Nanobody design against a bacterial RNA-binding S4 domain-containing protein

The target, an RNA-binding S4 domain-containing protein: MQEINIHTEYIKLDQLLKWANIADSGAFAKLIIQNGDVKVNGEVVLSRGKKIYKGDIIEVNGVGSFKVV

The starting nanobody, numbered sequentially along its chain: QVQLQESGGGLVQAGGSLRLSCTTSGRTLRLALMSWFRQAPGEEREFVGAIFVTIGKTYYADSVKGRFTISRDNAKNTFYLQMNSLKTEDTAVYYCAARGLHGTQKPFKGYTYWGQGTQVTVSS

Every structure and outcome here is a computed prediction, with nothing measured.

Q: How does the nanobody fare with arginine in place of Lys57 in CDR2 and aspartate in place of Arg99 in CDR3?

A: The variant scores below the start, which remains the working design. Neither can be placed reliably on the target, so contacts offer no explanation.

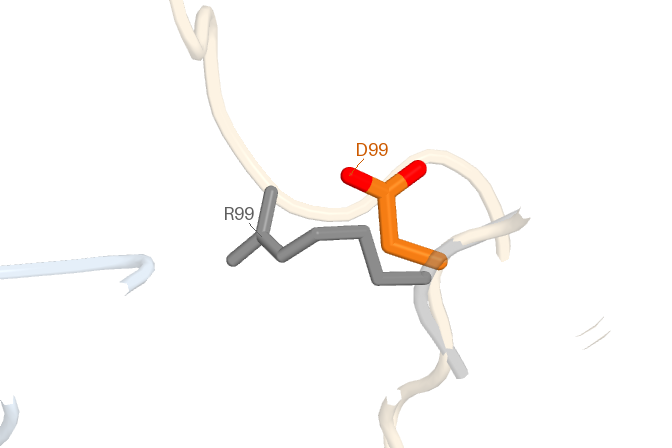
Aspartate (orange) in place of Arg99 (gray), with the old binder overlaid on the new pose and no target residue (otherwise blue) near enough to draw. Here and below, any dashes link polar atoms that lie close in one sampled model; a bond that most other predictions lack is treated as absent in the text.

Q: What about phenylalanine in place of Leu33 in CDR1, tyrosine in place of Lys57 and isoleucine in place of Arg99?

A: These swaps are predicted to be harmful. The greasier loops still find no definite position on the target.

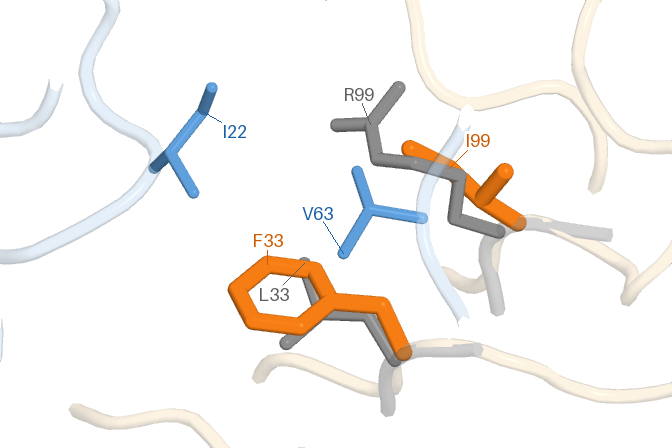
Isoleucine in place of Arg99 and phenylalanine in place of Leu33 near target Ile22 and Val63, old binder overlaid on the new pose.

Q: And methionine in place of Ala50 in CDR2, with tyrosine in place of Lys109 in CDR3?

A: This also scores below the start. Both side chains grow bulkier, but there is no trustworthy interface to interpret.

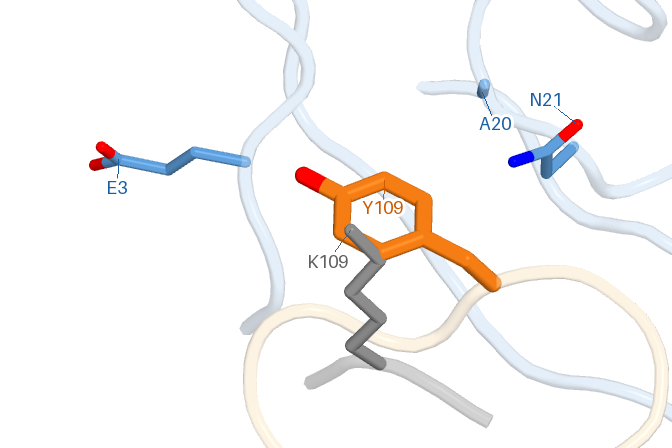
Tyrosine in place of Lys109 near target Glu3, Ala20 and Asn21, old binder overlaid on the new pose.

Q: What if CDR3 has leucine in place of both Arg99 and Phe108?

A: The pair is predicted to be advantageous and enters the working design. A credible complex emerges, with Leu99 grazing target Asn21 and Leu108 grazing target Gln2 and Asn21. Losing a charge or a rigid ring may let the loop settle, though such faint contacts explain little.

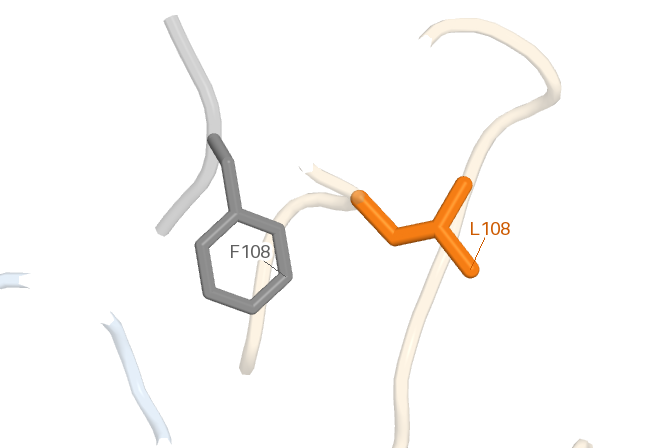
Leucine in place of Phe108, old binder overlaid on the new pose, with no target residue near enough to draw.

Q: What follows from arginine in place of both Leu33 and CDR3's Pro107?

A: The variant scores below the working design and is dropped. Leu33 rests against target Asp24 and Phe28, while Pro107 skims target Gln2 and Glu3. With the arginines, placement becomes uncertain, perhaps because long, charged side chains fit poorly here.

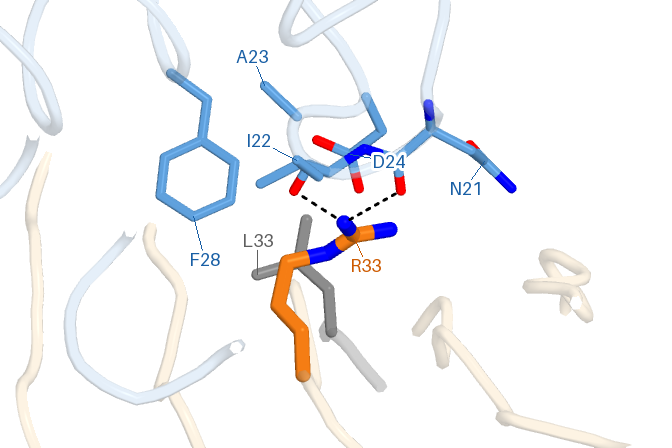
Arginine in place of Leu33 near target Asp24 and Phe28.

Q: How about isoleucine in place of Tyr59 in CDR2 and leucine in place of Lys106 in CDR3?

A: They are predicted to be very damaging, leaving no reliable complex. In the working design, Tyr59 lies against target Phe28, Leu31, Ile32 and Asn35 and hydrogen-bonds to Asp37. Isoleucine has neither the broad ring nor the hydroxyl, a likely cost, although Lys106's contact with target Gln2 may matter too.

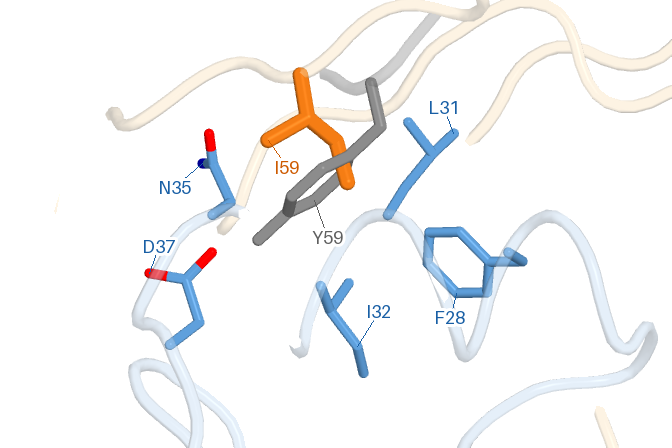
Isoleucine in place of Tyr59 near target Phe28, Leu31, Ile32, Asn35 and Asp37.

Q: What if CDR2 carries histidine in place of Phe52 and glutamine in place of Lys57?

A: This scores far below the working design, and its position is unresolved. Phe52 meets the target's hydrophobic Phe28, Ile32 and Val63, and Lys57 forms a salt bridge with target Asp37. A more polar ring and a missing charge could each be responsible.

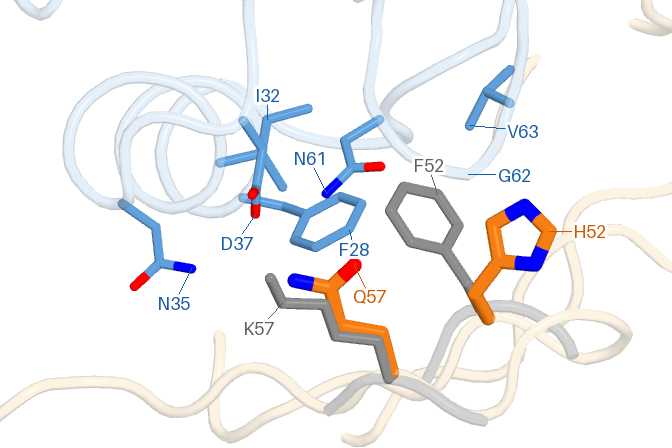
Histidine in place of Phe52 and glutamine in place of Lys57, overlaid on the earlier pose near target Phe28, Asp37 and Val63.

Q: What comes of phenylalanine in place of Ala32 in CDR1, methionine in place of Phe52 and isoleucine in place of Pro107?

A: The variant scores far above the working design and replaces it. Where Ala32 has no consistent partner, Phe32 reaches target Ile22 and Val63. Met52 keeps the contact with target Val63 and trades Phe28 and Ile32 for Gly62, while Ile107 only brushes target Glu3 and Asn5.

The nanobody also shifts, bringing its Thr54 onto target Gly62 and its Ile55 onto target Asn61. Its Leu33 leaves target Asp24, and its Lys106 leaves target Gln2. The new ring and flexible methionine may fit better around target Val63, but no single swap can take the credit.

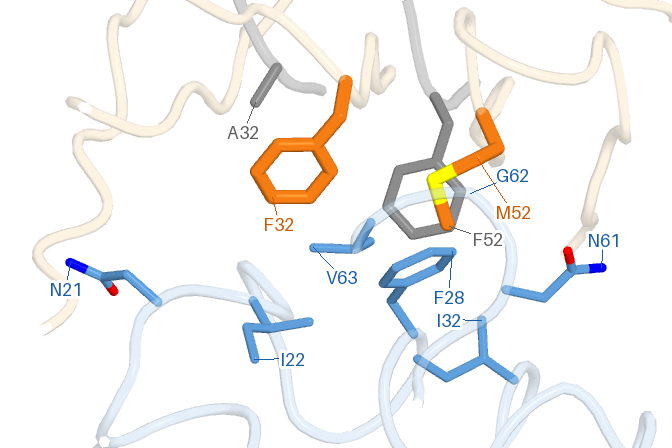
Methionine in place of Phe52 and phenylalanine in place of Ala32 near target Ile22, Gly62 and Val63.

Q: How does arginine do in place of both CDR2's Ile55 and CDR3's Ile107?

A: It is predicted to be very harmful, and the docking turns doubtful. Ile55 sits against target Asn61 and Gly62, whereas Ile107 hardly meets the target. That target loop may prefer a compact, nonpolar neighbour, though either swap could contribute.

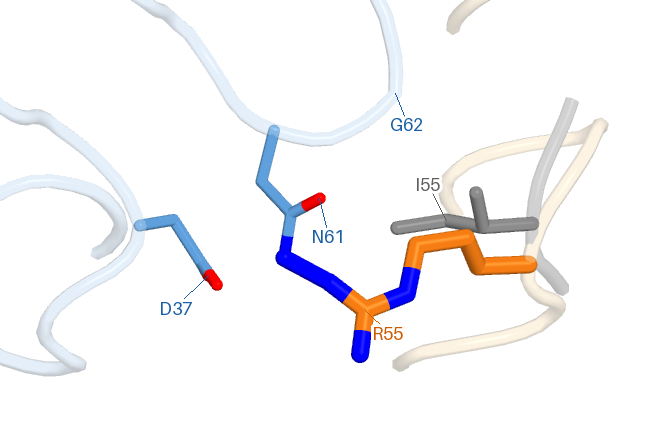
Arginine in place of Ile55 near target Asp37, Asn61 and Gly62.

Q: What about serine in place of Thr54, arginine in place of Lys57 and, in CDR3, alanine in place of Gly110?

A: Conservative as they look, they score far below the working design, with no dependable placement. Thr54 hydrogen-bonds to the backbone of target Gly62, Lys57 pairs with target Asp37, and Gly110's backbone bonds to target Asn21. Threonine's methyl group or lysine's slimmer tip may matter, since keeping the hydroxyl and the charge does not suffice here.

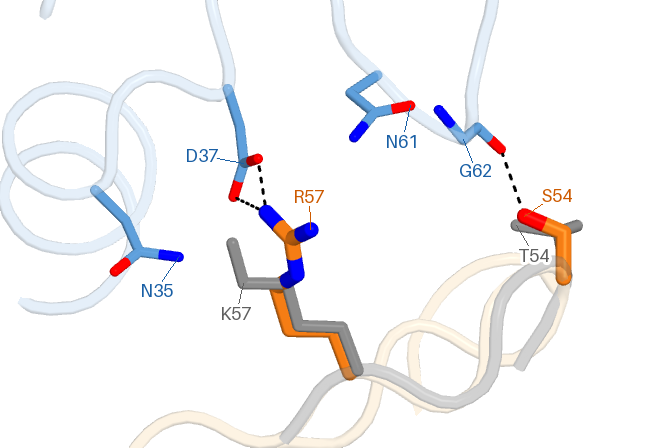
Arginine in place of Lys57 and serine in place of Thr54 near target Asp37 and Gly62.

Q: What happens in CDR3 with proline in place of Gly103 and isoleucine in place of Gly110?

A: The swaps are predicted to be helpful, and both are carried forward. Ile110 retains the backbone hydrogen bond to target Asn21 and now also leans against it. Pro103, like the glycine, merely grazes target Gln2. Elsewhere, binder Lys57 gains target Asn35, while binder Phe32 and Leu99 lose target Ile22, and Leu99 also loses Ala23. Replacing two flexible glycines plausibly steadies the loop.

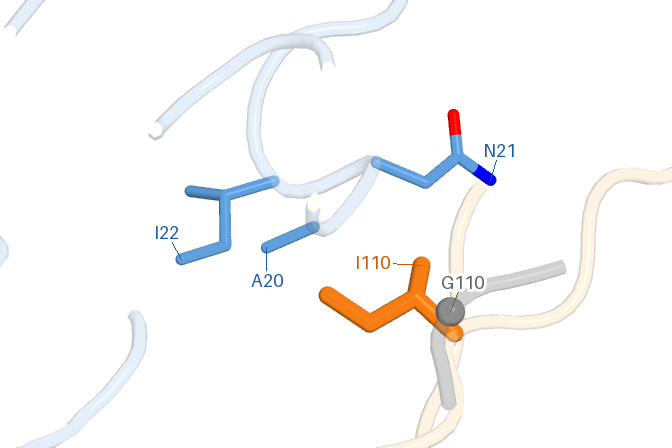
Isoleucine in place of Gly110 near target Ala20, Asn21 and Ile22.

Q: And lysine in place of Met52, with asparagine in place of Ile110?

A: The combination is predicted to be severely damaging, and no clear complex remains. Met52 by now touches target Phe28, Gly62 and Val63, a largely nonpolar patch where burying a charge is probably costly. Losing Ile110's fit against target Asn21 could add to that.

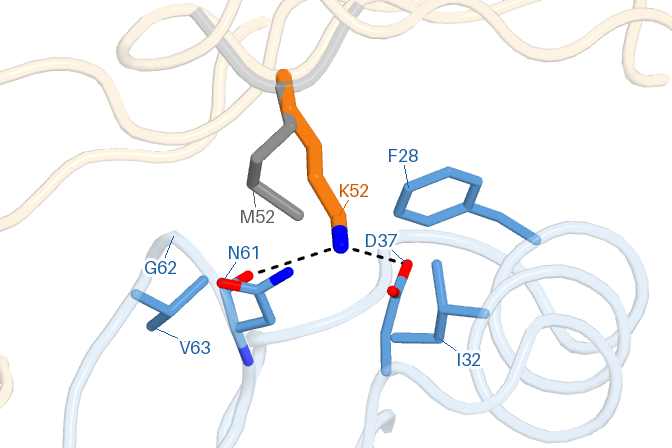
Lysine in place of Met52 near target Phe28, Gly62 and Val63.

Q: What do serine in place of Leu33 and alanine in place of Ile110 do?

A: They are predicted to be tolerated, scoring about level, and the working design stays. Ser33 still meets target Phe28, and Ala110 keeps both interactions with target Asn21, while other contacts come and go. Neither position seems to need bulk, which suggests that the earlier Ala110 variant suffers mainly from its other swaps.

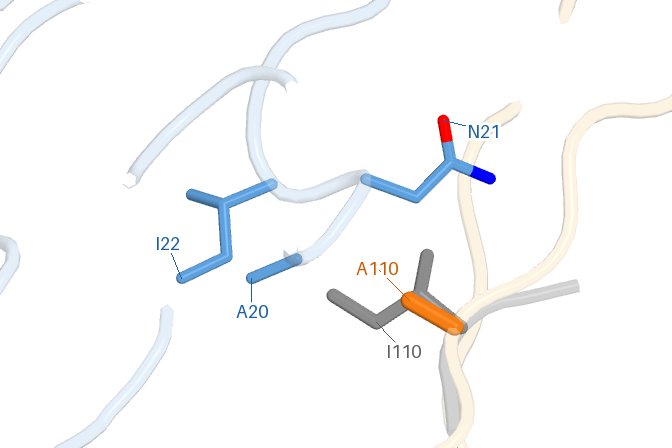
Alanine in place of Ile110 near target Ala20, Asn21 and Ile22.

Q: What if serine in place of Leu33 comes with aspartate in place of CDR3's His102?

A: This is predicted to be harmless but brings no gain, so it is not kept. Ser33 now only skims target Phe28. Asp102 preserves histidine's hydrogen bond to target Gln2, presumably because that bond uses the binder's backbone.

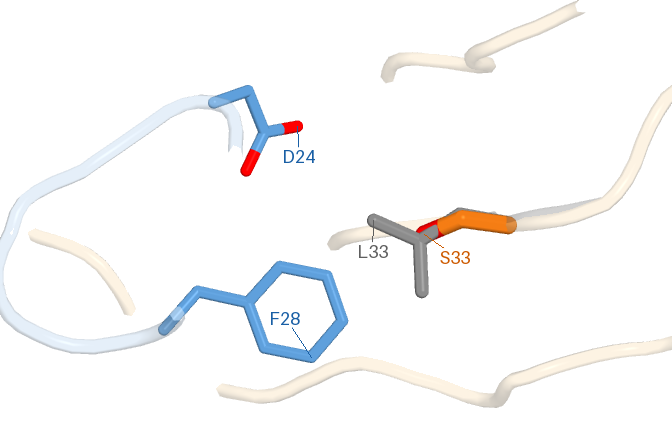
Serine in place of Leu33 near target Asp24 and Phe28.

Q: How about asparagine in place of Arg30 in CDR1, arginine in place of Thr54 and lysine in place of Thr112 in CDR3?

A: The variant scores about the same as the working design, which stands. Asn30 loses Arg30's hydrogen bond to the backbone of target Val63, but Arg54 makes one there, giving up threonine's hold on target Gly62. Lys112 loses the bond to target Asn21 and just brushes Asp24. The new bond may offset these losses.

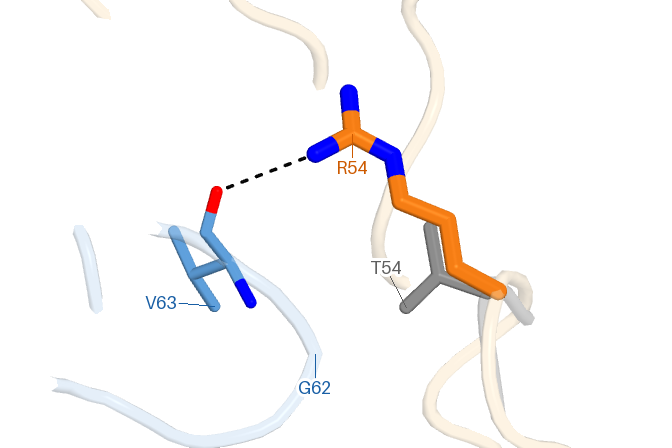
Arginine in place of Thr54 near target Gly62 and Val63.

Q: What results from glutamate in place of Phe32 and histidine in place of Lys57?

A: The variant scores far below the working design and cannot be placed with confidence. Glutamate puts a charge where Phe32 meets target Val63, and mostly neutral histidine is unlikely to sustain the salt bridge to target Asp37. Either could explain the fall.

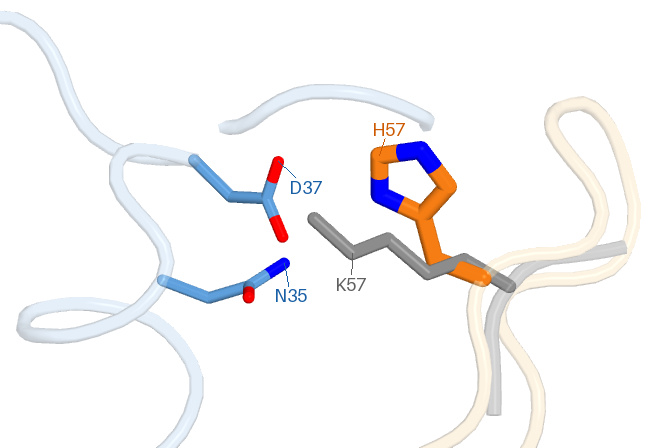
Histidine in place of Lys57 near target Asn35 and Asp37.

The best design overall scores far above the start and has a confidently predicted interface. It carries Phe32, Met52, Leu99, Pro103, Ile107, Leu108 and Ile110: QVQLQESGGGLVQAGGSLRLSCTTSGRTLRLFLMSWFRQAPGEEREFVGAIMVTIGKTYYADSVKGRFTISRDNAKNTFYLQMNSLKTEDTAVYYCAALGLHPTQKILKIYTYWGQGTQVTVSS

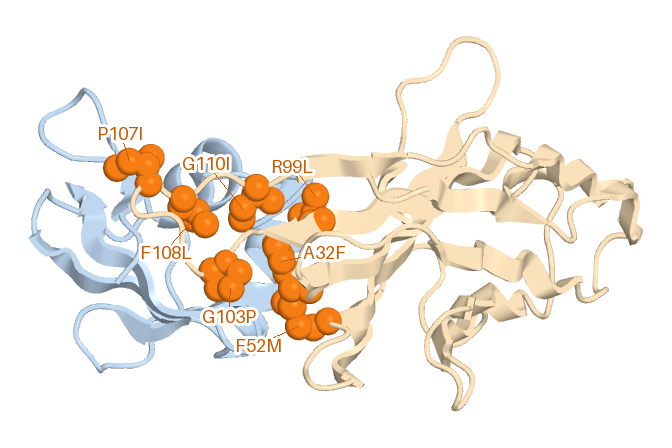
The final complex, target pale blue and binder pale orange, with side chains that differ from the start as orange spheres.

The predictions favor nonpolar cover for the target's Phe28 helix and nearby Val63, supplied by binder Phe32, Met52, Tyr59 and framework Phe47. They favor lysine at binder position 57 and tyrosine's hydroxyl at 59 facing target Asp37, and isoleucine at 55 beside target Asn61. In CDR3, hydrophobic Leu108 ends up nestled among target Ile4, Ile22 and Phe66, while the loop's backbone bonds to target Gln2, Glu3 and Asn21.

Binder positions 33 and 110 accept small side chains, and 30, 102 and 112 also allow change. The swaps to avoid, each judged only in combination, are charges at 32, 33, 52, 55 or 107, and replacement of Lys57 or Tyr59.